Researcher: The binder covers a surface of loops, strands and helical residues on a bacterial SCP domain-containing protein.

The target sequence is MRLKRLGIVAASAAVLWSAIGSAAPLTVNKEVILAEHNKYRAEVGVPPLTWSNKLAEGAQRWADTIAALDQMKHSQTSGVGENLAFWSGSNPTLTTMIGMWEKEKELFTPGTFPNVSRDGKWLSVSHYTQMVWRKTTQVGCGVGHGKSDFLVCWYSPQGNFIGDAPY

The starting minibinder, which carries every mutation, is MKMDNLKEDPEHGSLKVFSEPVDGVEPPPPNFNIKVEDKKKRKKLWKKVEKIAKKYNKKLKKAKTKEEKEDLAQEALEKIVEADKEV

Predicted starting complex, target first:
Amino acid sequence: MRLKRLGIVAASAAVLWSAIGSAAPLTVNKEVILAEHNKYRAEVGVPPLTWSNKLAEGAQRWADTIAALDQMKHSQTSGVGENLAFWSGSNPTLTTMIGMWEKEKELFTPGTFPNVSRDGKWLSVSHYTQMVWRKTTQVGCGVGHGKSDFLVCWYSPQGNFIGDAPY
Amino acid sequence: MKMDNLKEDPEHGSLKVFSEPVDGVEPPPPNFNIKVEDKKKRKKLWKKVEKIAKKYNKKLKKAKTKEEKEDLAQEALEKIVEADKEV
């Protein structure tokens, strides 16, 4: 009955394999990246981000660089905010990698940066605060492949200004 | 640890501060920014932060646990915020 509705007719292994559709290689998908960001922005009443191909091109170059180095390292690029993630397991997904930033919401408390965490540790929420930064209007991301997979997202205008509230 | 985690951003009238991963801390924290539009004040703040960074890099080399390294990073940020208030 449910198998007929899902249209999955292969052997049991194939059904399980279809459920792990995340087995596709990690690639940039702007619709997924925007959806993950804009879900959390909507929750706090902040306008949605739009995609920037220019930001994505720069983020992609940096993602390739840090993948080749096998290092989590910020680019120090003027005028952009930057979130990094890496994954060393098999077949990562964008949702899983962005999920590491989203999980920081659990410790976030509204306030002025860096006083935005219930545990008093701004480091524990700083990816989330960039994701929901009201004044940021654009995002662009890249994925680099090496021994690990690296996600780099660039944001403009940059966020995480000391003395400002994320929203 | 070097001064790689500090960059003047004169185009945007700010000072960017980068946190780098400490061994065993993942993922690295995002960078953050301090608004300092006056060029002379920005250069003064840069020198104060450079001094703070050198002090905390020495402490980070001695730290053994993730929690110690995170606490030191938090302390360094607090000193940088304090230096910004001083001009």
């Amino acid at each position: 009955m449910r198998l007929k509705r899902l249209g999955i007719v292969a052997a049991s292994a194939a059904v399980l394999w279809s459920a792990i559709g995340s087995a596709a290689p990690l690639t940039v998908n702007k619709e997924v990246i925007l959806a993950e960001h804009n879900k959390y922005r909507a929750e706090v009443g902040v306008p949605p981000l739009t995609w920037s191909n220019k930001l994505a091109e720069g983020a992609q170059r940096w993602a390739d660089t840090i993948a080749a180095l096998d290092q989590m390292k910020h680019s120090q690029t003027s005028g952009v905010g930057e979130n990094l993630a890496f994954w060393s397991g098999s077949n990562p997904t964008l949702t899983t990698m962005i999920g590491m930033w989203e999980k920081e919401k659990e410790l976030f408390t509204p306030g002025t940066f860096p006083n935005v965490s219930r545990d008093g540790k701004w480091l524990s929420v700083s990816h989330y605060t960039q994701m929901v930064w009201r004044k940021t209007t654009q995002v662009g991301c890249g994925v680099g492949h090496g021994k690990s997979d690296f996600l780099v997202c660039w944001y403009s205008p940059q966020g995480n200004f000391i003395g400002d509230a994320p929203y | 640890m070097k001064m790689d985690n500090l960059k003047e951003d004169p185009e945007h009238g700010s000072l960017k501060v980068f946190s780098e991963p400490v061994d065993g801390v993942e993922p690295p924290p995002p960078n953050f920014n301090i608004k300092v539009e006056d060029k002379k004040k920005r250069k003064k703040l840069w020198k104060k932060v450079e001094k703070i960074a050198k002090k905390y890099n020495k402490k980070l080399k001695k730290a053994k646990t993730k929690e110690e390294k995170e606490d030191l990073a938090q302390e360094a940020l607090e000193k940088i915020v304090e230096a910004d208030k001083e001009v």

What lines that surface?

Modeller: The target offers polar loop residues such as His74, Gln76 and Gln158, alongside hydrophobic ones including Trp122, Phe161 and Ile162. All structures and outcomes here are model predictions, unverified by measurement.

Researcher: Would ordering His12 to Lys with Pro29 to Asp give me a better binder?

Modeller: No, a worse one is predicted. His12 originally rests on the target's Gly79, while Pro29 touches its Leu123 and makes a backbone hydrogen bond to its His74. The variant has no reliable placement, so the cause is unclear.

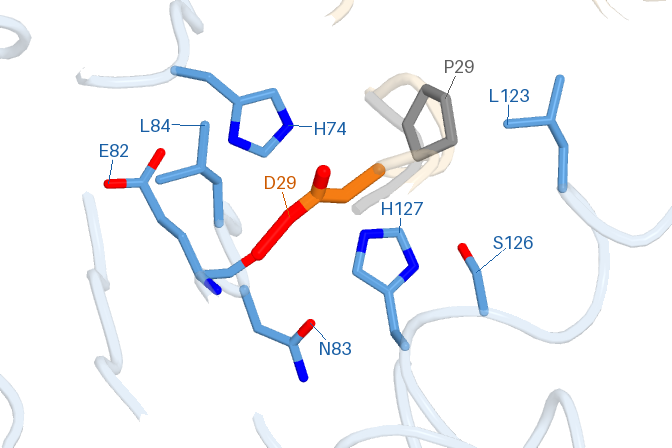
Pro29 to Asp near the target's His74 and Leu123, with the old side chain gray, the new one orange and target residues blue. Each close-up shows one of several predicted models, with close polar atoms joined by dashes; the text follows the consensus of the predictions, so the two can differ.

Researcher: Do Phe32 to Val, Asn33 to Val and Asp71 to Glu enhance binding?

Modeller: No, predicted binding is about unaltered. That is surprising, since Phe32 sits against the target's Phe113, Trp122 and Ile162, Asn33 hydrogen bonds along its Gln158 loop, and Asp71 pairs with its Lys121. The variant's position is too uncertain to explain this.

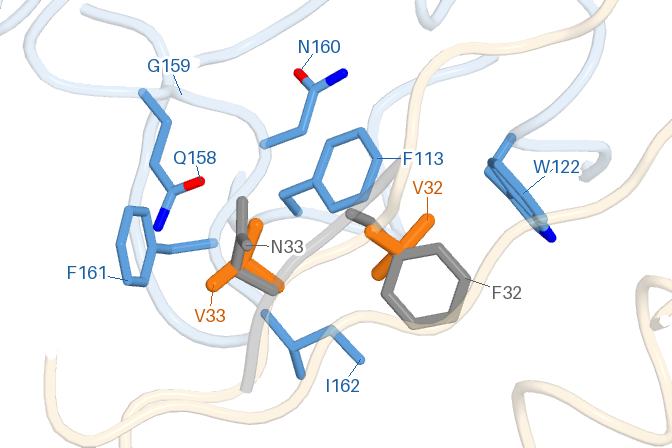
Phe32 to Val and Asn33 to Val near the target's Trp122, Phe161 and Ile162.

Researcher: True or false: with Pro29 to Gly and Asn31 to Ser, the binder no longer binds as well.

Modeller: False; it is expected to bind about as well. Glycine frees the backbone, and Asn31 only grazes the target to begin with, but the new contacts are uncertain. The starting design stays.

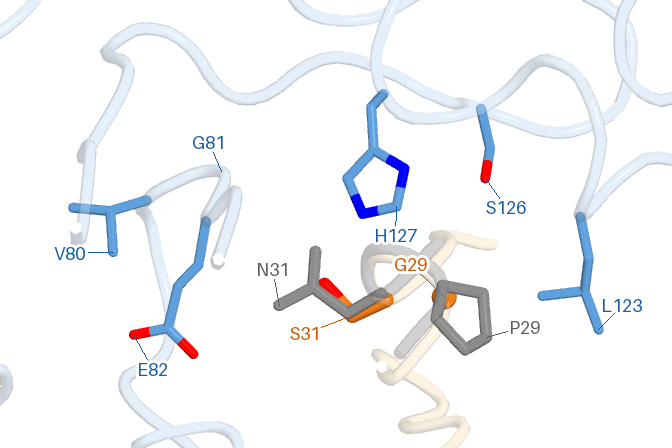
Pro29 to Gly and Asn31 to Ser near the target's Glu82, Leu123 and His127.

Researcher: What happens with Phe18 to Ser, Ser19 to Val and Asp84 to Arg?

Modeller: Predicted binding improves greatly. On the binder's second strand, Ser18 hydrogen bonds to the target's Gln76, where phenylalanine only leaned, and Val19 reaches the target's Trp122, where serine barely met its His74. In the second helix, Arg84 bonds to the target's Ile162 backbone, whereas aspartate had no lasting contact. Any could contribute, and all three carry forward.

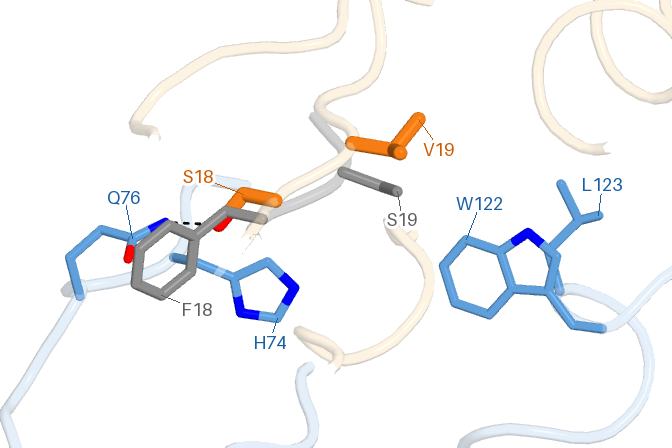
Phe18 to Ser and Ser19 to Val near the target's Gln76 and Trp122.

Researcher: Would ordering Val17 to Ala with Phe32 to His improve on that?

Modeller: No, the prediction is a far worse binder, with no dependable pose. Histidine puts a polar ring where Phe32 meets the target's hydrophobic patch, which may be costly. But Val17, though scarcely touching the target's Gln76, could help support the binder's fold.

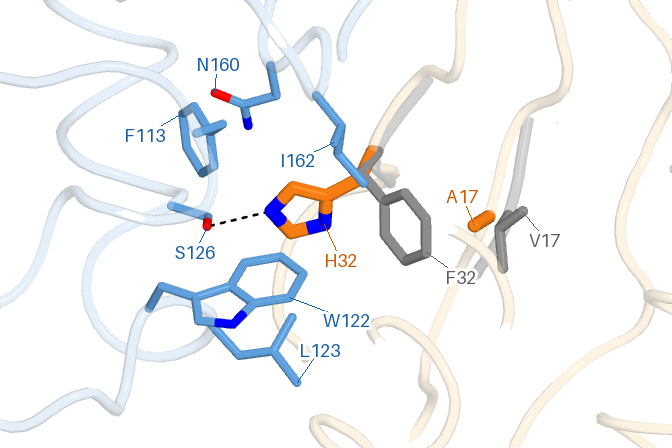
Phe32 to His and Val17 to Ala, with the target's Phe113, Trp122 and Ile162.

Researcher: Do Asp9 to Asn, Glu20 to Asp and Lys35 to Glu enhance binding?

Modeller: No, they sharply reduce predicted binding. Asn9 loses aspartate's hydrogen bonds to the target's Ser78 and Gly79. The shorter Asp20 keeps its backbone partner, the target's His74, but stops packing there and on Lys73. Glu35 still touches the target's Phe161 but brings negative charge near its Asp164. Each is a plausible cost.

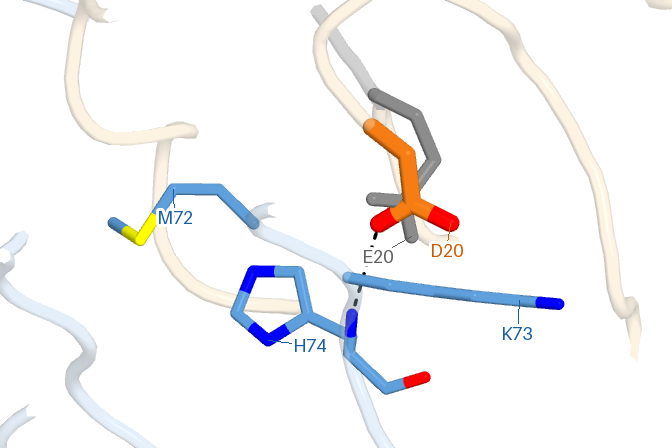
Glu20 to Asp beside the target's Lys73 and His74.

Researcher: True or false: Asn5 to Asp, Lys16 to Arg and Leu77 to Tyr leave binding weaker than in the best design so far.

Modeller: True, it is modelled as much weaker. Beforehand, Asn5 and Lys16 both meet the target's Gln76, Lys16 bonds to its Val80 and Gln158, and Leu77 lies against its Pro114 and Trp122. Afterwards no pose is trustworthy, so blame cannot be assigned.

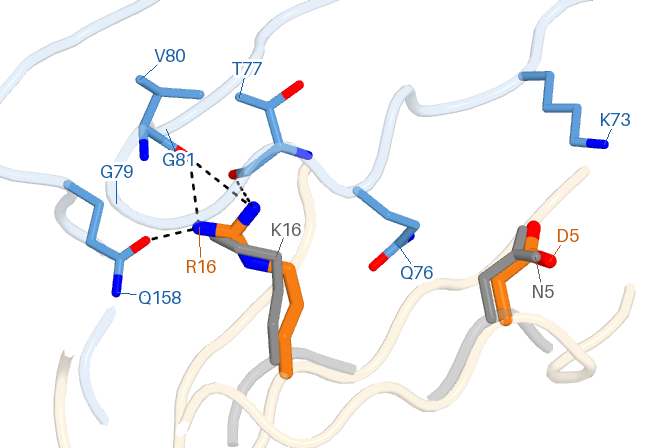
Lys16 to Arg and Asn5 to Asp near the target's Gln76, Val80 and Gln158.

Researcher: What happens when the binder carries Ser14 to Val?

Modeller: Binding probably improves. Serine on the second strand hardly reaches the target's Phe161, whereas valine packs against it. A hydrophobic, strand-favoring side chain likely suits that ring, even though the binder's Glu70 salt bridge and Arg84 hydrogen bond drop out. Val14 is kept.

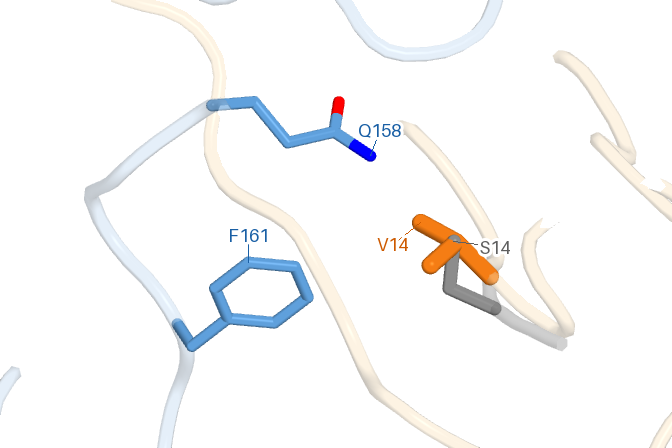
Ser14 to Val beside the target's Gln158 and Phe161.

Researcher: Would ordering Lys16 to Arg, Pro29 to Gln and Leu77 to Met give me a better binder?

Modeller: No, it is predicted to be worse. Arg16 keeps lysine's bonds to the target's Val80 and Gln158, but trades a backbone bond to its Gln76 for a bond to its Thr77. Gln29 adds contact with the target's Leu123, and Met77 with its Pro114 and Ile162. These contacts do not explain the decline.

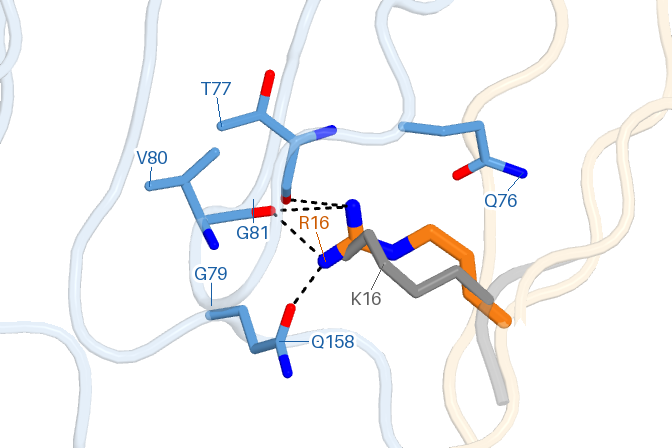
Lys16 to Arg among the target's Gln76, Thr77, Val80 and Gln158.

Researcher: Does the variant with Pro28 to Leu and Pro30 to Asp enhance binding?

Modeller: Yes, greatly, in the prediction. Pro28 lies on the target's Met72, His74 and Leu84, while Leu28 moves onto its Phe86 and His127. Pro30 merely touches the target's Ser126, while Asp30 hydrogen bonds to Ser126 and His127 and packs against Trp122 and Leu123. Together these gains seem to outweigh the negative charge of the target's nearby Glu104. Both mutations stay.

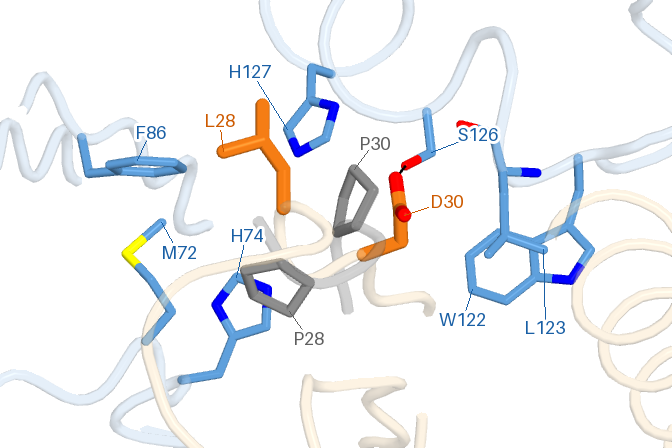
Pro28 to Leu and Pro30 to Asp near the target's Phe86, Ser126 and His127.

Researcher: True or false: with Leu77 to Phe alone, the binder no longer binds as well.

Modeller: True, it is expected to bind far less well. Phenylalanine keeps leucine's contacts with the target's Pro114 and Trp122 and adds Ile162, but the binder's Glu70 salt bridge and the backbone bonds from its Asn31 and Ala73 disappear. The ring may push the helix out of place. Tyrosine and methionine here also appear in losing variants.

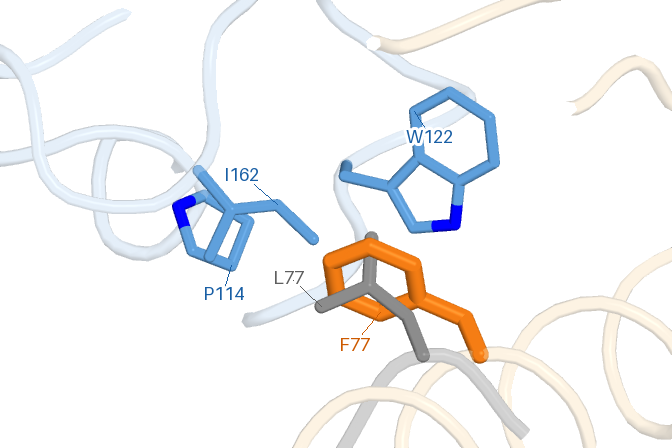
Leu77 to Phe against the target's Pro114, Trp122 and Ile162.

Researcher: What happens with Asp9 to Glu, Glu11 to Tyr and Ala73 to Met?

Modeller: Binding probably deteriorates badly, and the placement becomes uncertain. Asp9 normally bonds to the target's Ser78 and Gly79, Glu11 only brushes Ser78, and Ala73 nestles by the target's Trp122 and Leu123. All three side chains grow, so crowding is possible but unproven.

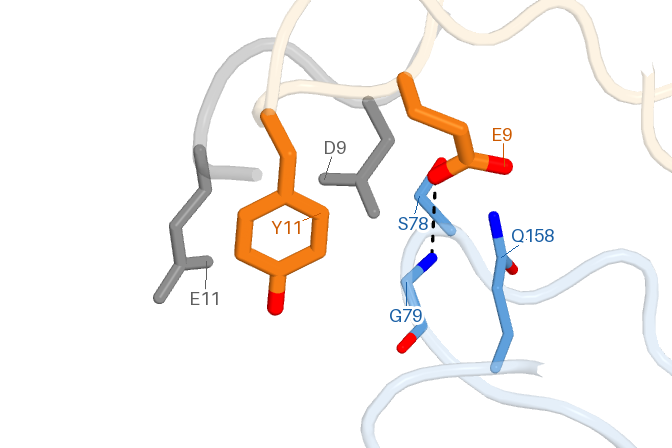
Asp9 to Glu and Glu11 to Tyr near the target's Ser78 and Gly79.

Researcher: Would ordering Ser18 to Glu give me a better binder?

Modeller: No, a far worse one is predicted. Glutamate keeps serine's contact with the target's His74 and adds a hydrogen bond to its backbone. However, the binder's Asn5 and Lys16 lose contacts along the target's His74 to Gln76 stretch. A small residue may let these strands settle closer, which also fits the earlier gain when phenylalanine was replaced.

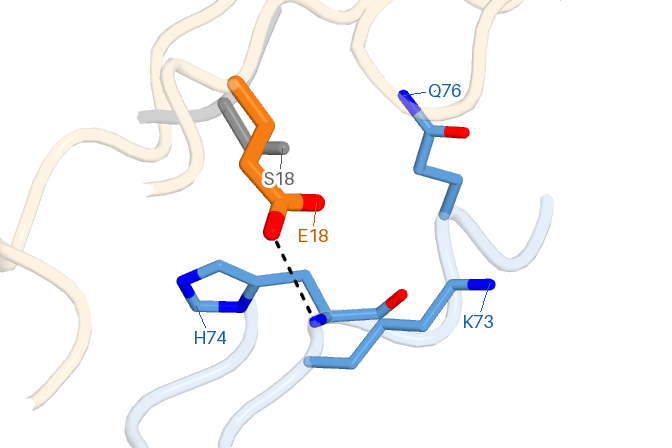
Ser18 to Glu beside the target's His74 and Gln76.

Researcher: Do Asp23 to Asn, Asp30 to Gln and Phe32 to Leu enhance binding?

Modeller: No, modelled binding falls steeply. Gln30 retains the bonds to the target's Ser126 and His127 without the charge conflict, and Leu32 keeps phenylalanine's partners. Asn23 loses a faint contact with the target's Gln71, and the binder's Gly24 and Val25 let go of the target's Met72. That loop's loosening may matter, but no mutation can be singled out.

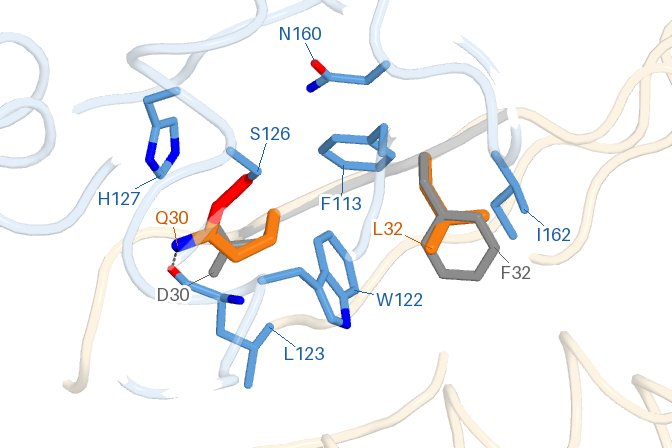
Asp30 to Gln and Phe32 to Leu near the target's Trp122, His127 and Ile162.

Researcher: True or false: with Val19 to Thr, the binder no longer binds as well.

Modeller: True, it binds far less well in the model. Threonine swaps a methyl for a hydroxyl, leaves the target's Trp122 and only skims its His74. The binder's Gly24, Glu70 and Ala73 also lose polar contacts. With serine missing Trp122 too, this position appears to need a nonpolar side chain.

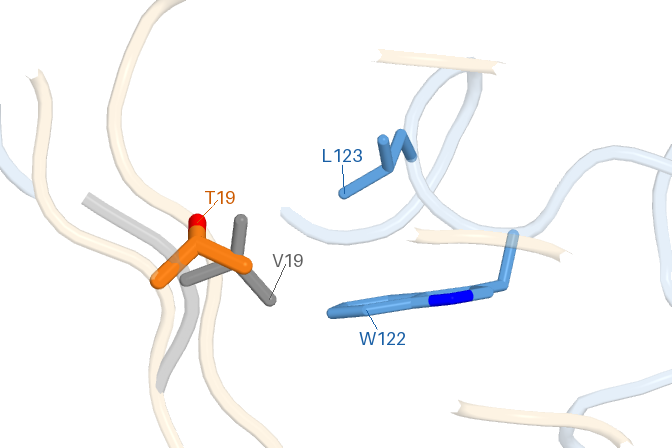
Val19 to Thr near the target's Trp122 and Leu123.

Researcher: Which design is best overall?

Modeller: The one combining Ser14 to Val, Phe18 to Ser, Ser19 to Val, Pro28 to Leu, Pro30 to Asp and Asp84 to Arg. It is predicted to bind far better than the start, with a confidently modelled interface.

Its sequence is MKMDNLKEDPEHGVLKVSVEPVDGVEPLPDNFNIKVEDKKKRKKLWKKVEKIAKKYNKKLKKAKTKEEKEDLAQEALEKIVEARKEV

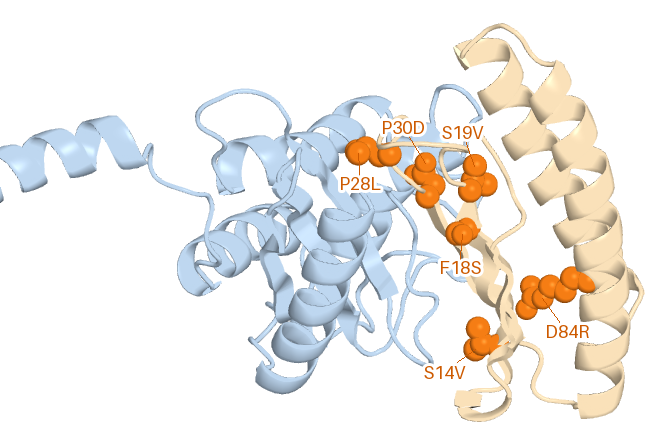
The final complex, with the target pale blue, the binder pale orange and side chains that differ from the start as orange spheres.

Researcher: What does this target want from a binder?

Modeller: The predictions favor compact hydrophobic residues against its aromatic rings: the binder's Val14 on Phe161, and Val19 and Leu77 on Trp122. They also favor a small Ser18 beside the target's His74. Single mutations support all four.

With support only from combined mutations, they favor the binder's Leu28 on Phe86, Asp30 bonding to Ser126 and His127, and Arg84 reaching the Ile162 backbone. The binder's Asp9, Lys16 and Glu20 hold the target's polar loop, and its Phe32 covers the hydrophobic patch, although an early variant tolerates valine there.

The predictions discourage an aromatic ring at binder position 77, glutamate at 18 and a polar group at 19. An added local contact is a poor trade when it unseats others around it.